User: The target is bacterial thioredoxin: MSKSVMFFKSKSCPNCKQVEPVFNETIKHYKDNISATTVDITEDVQKAIDNGVMSVPTLIFFKDDIEVKRLTGVVPKDKIIQVIEGL

The starting nanobody, numbered sequentially along its chain, is: QVQLQESGGGLVQAGGSLRLSCAASGRTSSINMMGWFRQAPGKEREFVAAISLSGGSTYDADSVKGRFAISRDNAKNTVYLQMNSLKPEDTAVYYCAATPFDGGEKEEPLVAYWGQGTQVTVSS

Predicted starting complex, target first:
Amino acid sequence: MSKSVMFFKSKSCPNCKQVEPVFNETIKHYKDNISATTVDITEDVQKAIDNGVMSVPTLIFFKDDIEVKRLTGVVPKDKIIQVIEGL
Amino acid sequence: QVQLQESGGGLVQAGGSLRLSCAASGRTSSINMMGWFRQAPGKEREFVAAISLSGGSTYDADSVKGRFAISRDNAKNTVYLQMNSLKPEDTAVYYCAATPFDGGEKEEPLVAYWGQGTQVTVSS
Repeated sequence: MSKSVMFFKSKSCPNCKQVEPVFNETIKHYKDNISATTVDITEDVQKAIDNGVMSVPTLIFFKDDIEVKRLTGVVPKDKIIQVIEGL
Repeated sequence: QVQLQESGGGLVQAGGSLRLSCAASGRTSSINMMGWFRQAPGKEREFVAAISLSGGSTYDADSVKGRFAISRDNAKNTVYLQMNSLKPEDTAVYYCAATPFDGGEKEEPLVAYWGQGTQVTVSS
């Protein structure tokens, strides 16, 4: 059973600047249980297209490589934890 | 250029259903994804659902998963948002959105075209 999360951001994204430190801190507490990938859509637009990402920030959570949830916009830490814990 | 026109909004009781439509016109061959966003008063516009126009894959926000379904017609010029089990929290202006084919991004996420919005109001 594998668990992962993709964090989509861009360079000029104020909401991403709010969420990224919260996401990074949260992921540190779970790094033995979930792998994390950060995608800058200005460098890899195809990955955004392939995952149906139309806005940043976006967090996409996977279980066994199947998307199970996505969160968009400014997301509080407790919501990120809630989703990780339910994977 | 691409123009997007939403329709199908209105007032509905909680637990009810609505179906939104978005008709695209203009240079529609240049878009590769269409979707829906919504904005409640005092909140930022948030993603609801998207559909890839090439493969038909669909994506939805956690808050609407299992309740809303995005689809498209065979001509690829109209997308729909079927909204079931509506809640007062779904009250918002719903905007259709489209992105260009080649990712000739401007600076932000991939939405280049927005509709004018359609109001959905869910009463308790």

All structures, and all verdicts on whether binding rises or falls, are computed rather than measured. What does Y59D+A97I do in the nanobody?

Reply: Computed binding goes down. In CDR2, Y59 lies against target N51, G52 and R70 and hydrogen-bonds to the backbone of target D50, while A97 in CDR3 only grazes target M54. The variant cannot be placed reliably, so its contacts are unknown. Trading a broad ring for a short acid may be costly, but the two replacements are not separated. The starting design remains the parent.

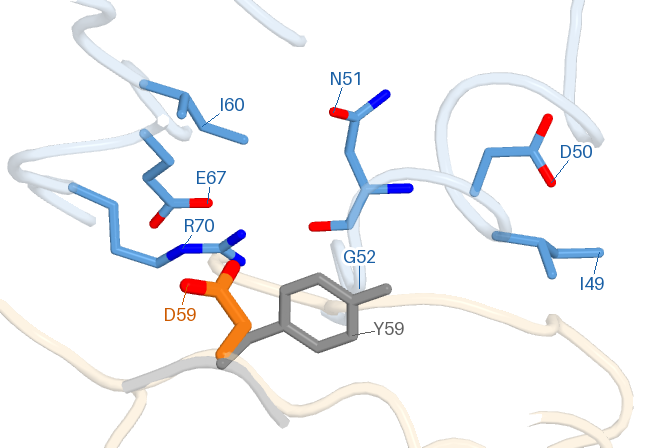
Y59D is laid onto the parent's pose, with the old side chain gray, the new one orange, and target residues including D50, N51, G52 and R70 blue. Throughout, dashed lines are the polar contacts of just the one model drawn; the discussion ignores those that don't recur across predictions.

User: What about P109I in CDR3?

Reply: It is predicted to weaken binding. P109 has no lasting contact with the target, and the variant has no dependable pose, so contacts do not explain the result. Proline restricts the backbone and may help shape the loop.

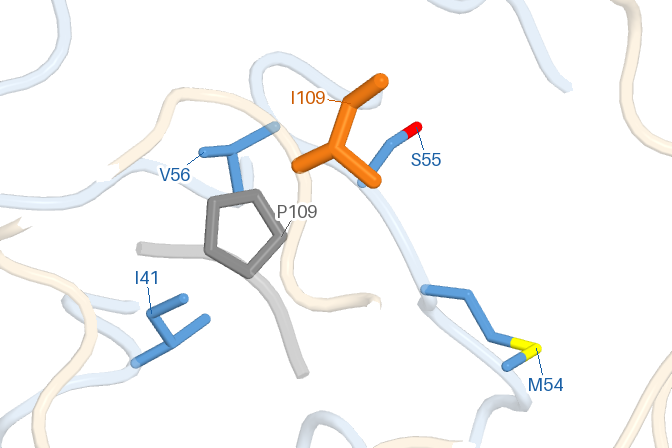
P109I is shown with target I41, M54, S55 and V56.

User: And A50V in CDR2?

Reply: The calculation disfavors it. A50 rests against target M54, whereas the valine's placement is uncertain. Binder M33, F37 and V111 also gather around that methionine, so there may be little room for two more methyl groups.

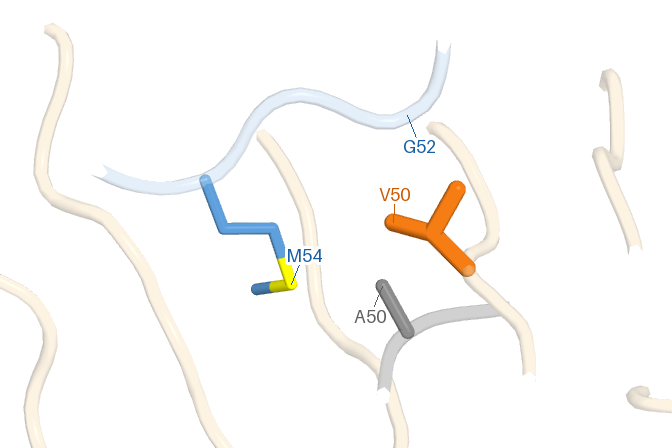
A50V is shown with target G52 and M54.

User: How does A98L+E108L+V111M fare?

Reply: Predicted binding is reduced. Of these CDR3 residues, V111 sits against target M54, A98 grazes it, and E108 brushes target S10, S12, C13 and V56. No reliable pose emerges for the variant. Larger side chains could crowd the methionine, but no single replacement can be blamed.

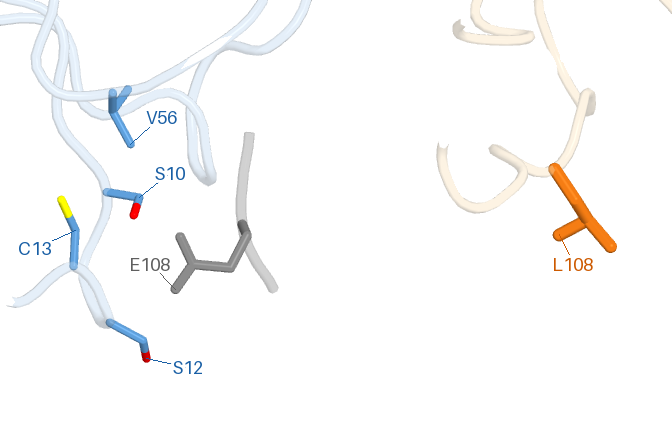
E108L is laid onto the parent's pose near target S10, S12, C13 and V56.

User: What happens with M33L+E108P+A112L?

Reply: Computed binding goes up, and this variant becomes the parent. In CDR1, L33 keeps methionine's contacts with target I49, G52 and M54, a nonpolar patch suited to either side chain. In CDR3, P108 gives up glutamate's faint contacts, and position 112 has no persistent contact before or after. The contacts reveal neither why the variant gains nor which replacement matters.

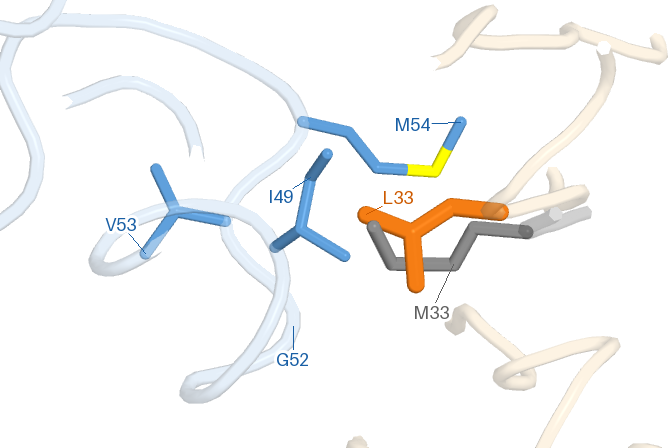
M33L is shown with target I49, G52, V53 and M54.

User: What does Y59N do?

Reply: It is predicted to weaken binding greatly. The parent's tyrosine covers target N51, G52 and R70 and hydrogen-bonds to the D50 backbone, while the variant has no trustworthy pose. Asparagine can form hydrogen bonds too, but probably lacks the reach and flat surface of the ring.

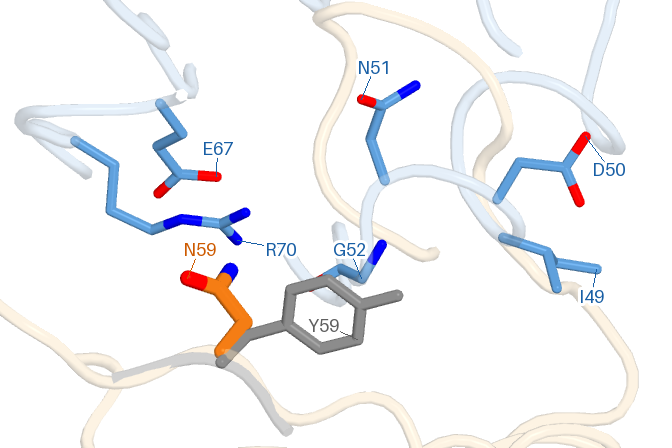
Y59N is laid onto the parent's pose near target D50, N51, G52 and R70.

User: And I31L+D102N?

Reply: The calculation favors the pair, and both are carried into the new parent. Position 31 in CDR1 makes no stable target contact with either side chain, and position 102 in CDR3 skims target V45 in both designs. A neutral amide may be easier than a charge to place beside valine, but the contacts are unchanged and neither replacement is isolated.

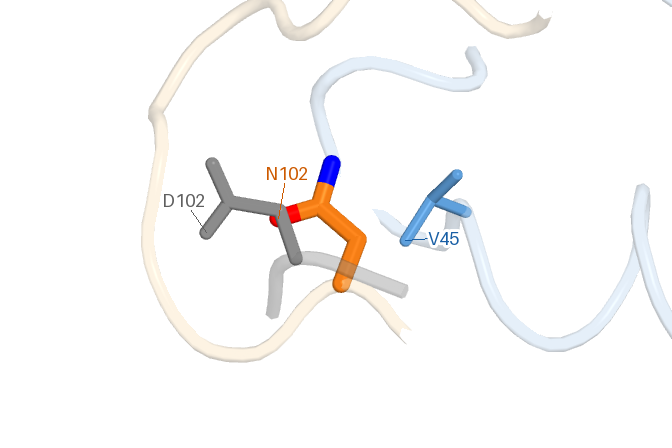
D102N is shown with target V45.

User: How does Y59N fare in this parent?

Reply: Computed binding again goes down sharply, with no reliable pose. Here Y59 lies against target N51, G52 and R70 without the hydrogen bond to D50. That suggests the ring's packing matters in its own right.

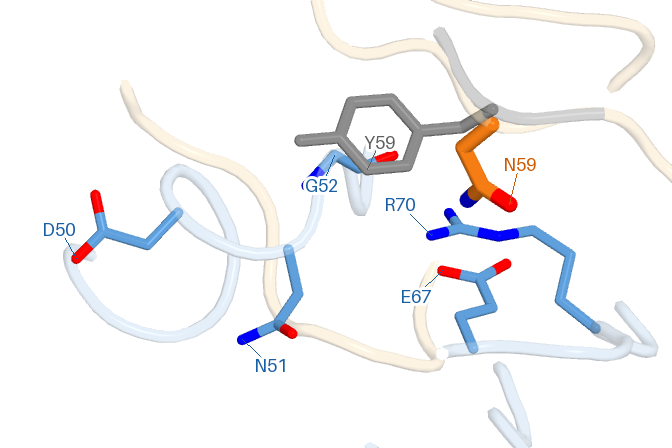
Y59N is overlaid on this parent's pose beside target N51, G52 and R70.

User: What about Y59R+K106R?

Reply: It is strongly disfavored by the calculation. The variant removes the ring from target N51, G52 and R70, and also alters CDR3's K106, which only brushes target T42. Its own contacts cannot be established. Y59R is the more drastic chemical change, though the pair alone cannot show that it is responsible.

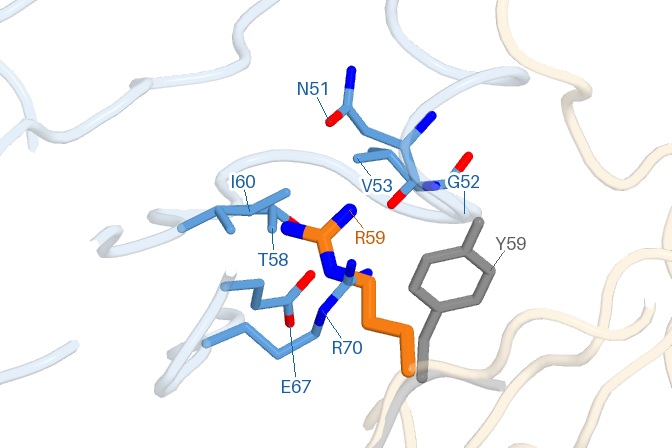
Y59R is laid onto the parent's pose near target N51, G52, E67 and R70.

User: And Y59R by itself?

Reply: Predicted binding is greatly reduced, so a large loss does not require K106R. The pose is again uncertain. Arginine is long, but flexible and charged. With aspartate, asparagine and arginine all appearing in disfavored variants, the simplest inference is that this target surface prefers tyrosine's rigid aromatic face.

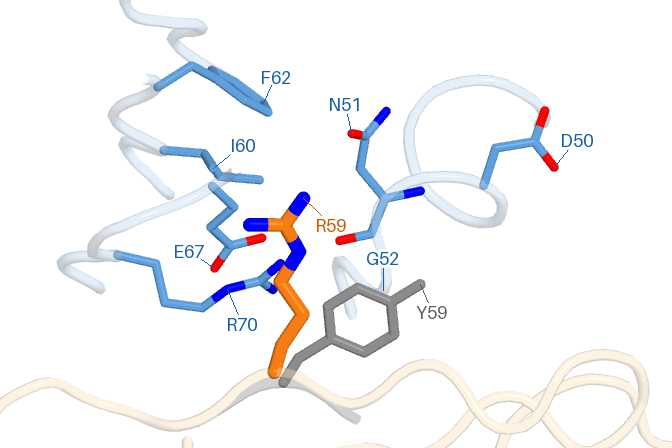
Y59R alone is overlaid on the parent's pose beside target D50, N51, G52 and R70.

User: What does A98Y do in CDR3?

Reply: Computed binding goes down steeply. Tyrosine only grazes target M54, as alanine does, but contacts shift elsewhere. Binder F47 leaves target M54 and gains R70, while binder L112 picks up M54. Hydrogen bonds from binder E44 to target N15 and from binder E107 to target S12 disappear. The bulky ring seems to rearrange the interface without adding useful contact of its own.

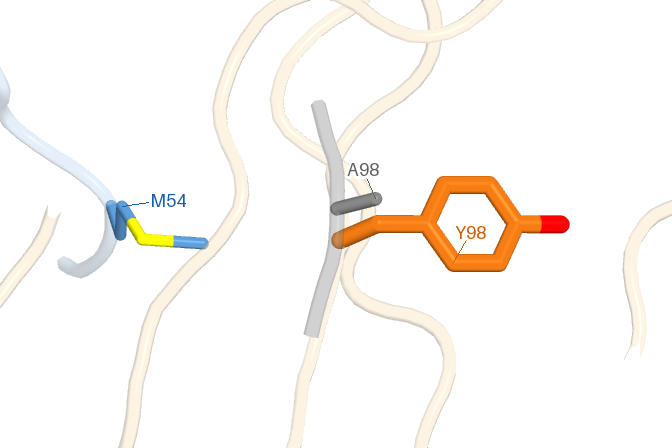
A98Y is shown with target M54.

User: How about N32I+V111L?

Reply: This pair is predicted to weaken binding substantially. Position 32 in CDR1 touches target I49 with either side chain. L111, however, loses valine's contact with target M54, and binder F47 and L110 lose target M54 and V53, respectively. Leucine may have the wrong shape for this spot, although N32I could contribute.

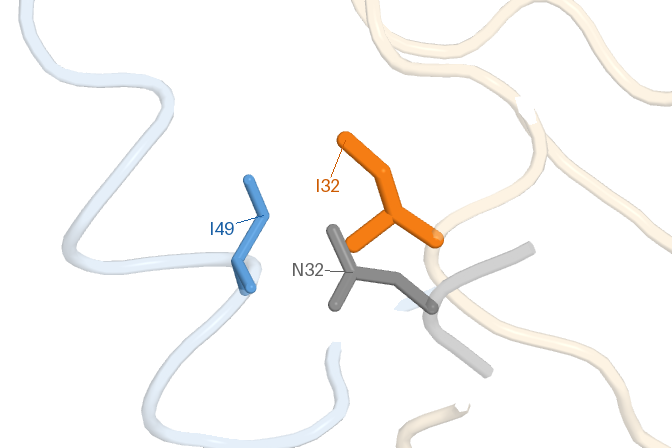
N32I is shown with target I49.

User: What happens with V111T?

Reply: The calculation strongly disfavors it. T111 does not hold valine's contact with target M54. Binder F47 also loses M54, and the backbone hydrogen bond between binder D62 and target R70 goes. Threonine is close to valine in shape, with a hydroxyl in place of a methyl. Together with the leucine variant, this suggests the position needs to be both compact and nonpolar.

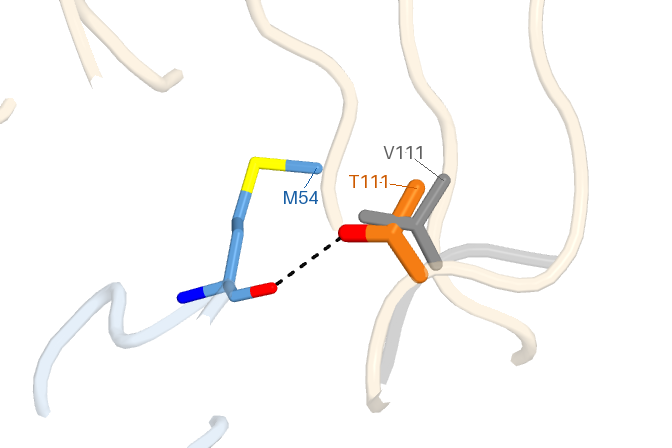
V111T is shown with target M54.

User: And L33F?

Reply: Predicted binding is sharply reduced. L33 fits against target I49, G52 and M54, whereas the phenylalanine variant cannot be placed with confidence. Both methionine and leucine make these contacts, so the site probably accepts an adaptable aliphatic chain more readily than a wide, rigid ring.

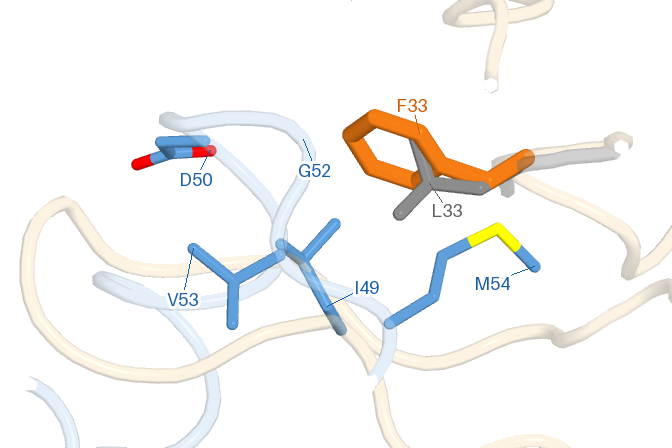
L33F is laid onto the parent's pose near target I49, G52 and M54.

User: What does P108R do?

Reply: It is predicted to strengthen binding, and the variant becomes the parent. P108 skims target V45, and R108 only skims target I49. Elsewhere, binder N102 now settles against target V45, while binder E107 loses its hydrogen bond to target S12. Arginine forms no salt bridge to the target, so the benefit may come from an adjustment of CDR3.

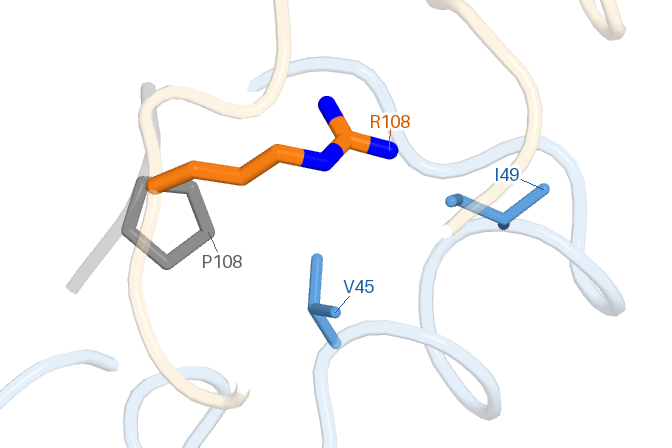
P108R is shown with target V45 and I49.

User: How does A97H+T99R+L110D fare?

Reply: Computed binding goes down a long way. In the parent's CDR3, A97 grazes target M54, T99 meets target I49, and L110 nestles among target I41, V53, M54 and S55. The variant has no dependable pose. Burying charges against these mostly nonpolar surfaces is probably costly, though the three effects cannot be separated.

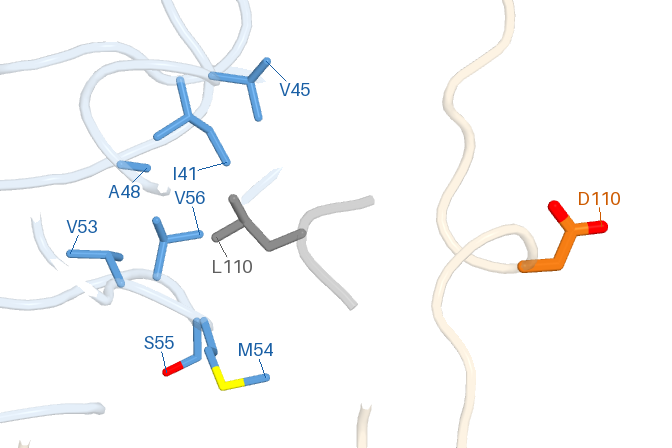
L110D is laid onto the parent's pose near target I41, V53, M54 and S55.

User: What about E105K+L110S?

Reply: It is heavily disfavored by the calculation. E105 in CDR3 has no lasting target contact, whereas L110 spans target I41, V53, M54 and S55. The new contacts are uncertain. A small, polar serine would likely leave that patch poorly covered, but the charge reversal at 105 may also matter.

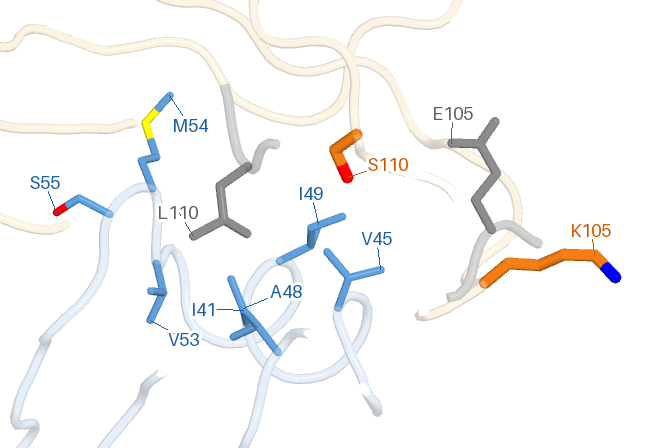
L110S and E105K are laid onto the parent's pose, with target I41, V53, M54 and S55.

User: And N32M+T99L+L110W?

Reply: Predicted binding is much reduced. Binder positions 32 and 99 both keep contact with target I49. W110 retains target I41 and M54 but exchanges V53 and S55 for V45 and A48. Binder Y59 regains its hydrogen bond to the target D50 backbone, yet binder F47 loses target M54, and binder D62 loses its backbone hydrogen bond with target R70 and its salt bridge with target K79. The large indole may shift the whole binder, though it is not tested alone.

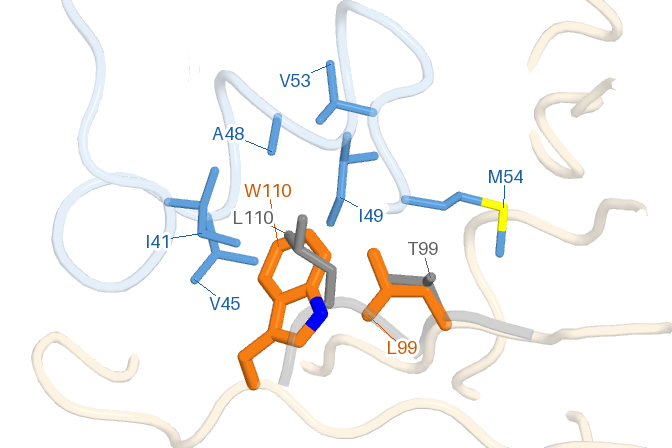
L110W and T99L are shown with the parent laid onto the variant's pose, near target I41, V45, A48, I49 and M54.

User: Which design is best overall?

Reply: The best is the parent carrying I31L+M33L+D102N+E108R+A112L, with position 108 reached by way of proline. Its predicted binding is greatly improved over the start, and its interface is modelled with confidence.

Its sequence is: QVQLQESGGGLVQAGGSLRLSCAASGRTSSLNLMGWFRQAPGKEREFVAAISLSGGSTYDADSVKGRFAISRDNAKNTVYLQMNSLKPEDTAVYYCAATPFNGGEKERPLVLYWGQGTQVTVSS

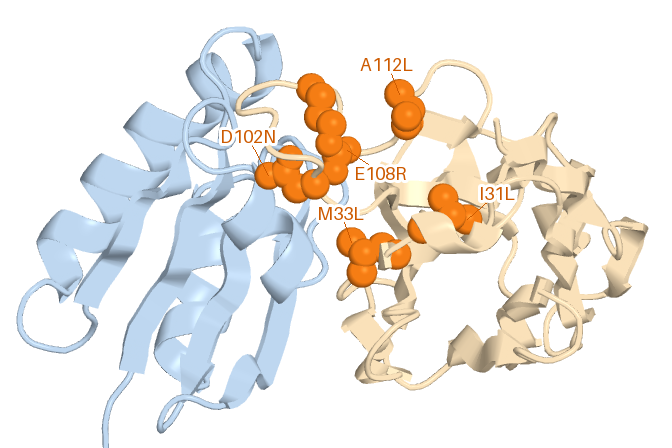
The whole final complex has the target in pale blue, the binder in pale orange, and side chains that differ from the start as orange spheres.

User: What does this target want from a binder?

Reply: The predictions favor a close, nonpolar fit around target M54, supplied by binder L33, A50, L110 and V111 with framework F37 and F47. They point to an aliphatic chain at 33, small residues at 50 and 98, and valine at 111. Leucine looks preferable at 110, although that evidence comes only from combined replacements. Binder F47 loses target M54 in every disfavored variant that has a reliable pose, so that contact appears worth preserving.

Beside this core, the predictions favor tyrosine at 59, against target N51, G52 and R70. Binder N32 and T99 cover target I49, and binder N102 meets target V45. In the framework, D62 forms salt bridges with target K69 and K79 and a backbone hydrogen bond with target R70, while E44 hydrogen-bonds to target N15, though neither acid is tested by replacement.

The favored variants keep the core's chemistry and alter loop positions with little direct contact. By these predictions, the things to avoid are extra bulk around target M54, polar or charged side chains in place of the binder's nonpolar contacts, and loss of the ring at 59.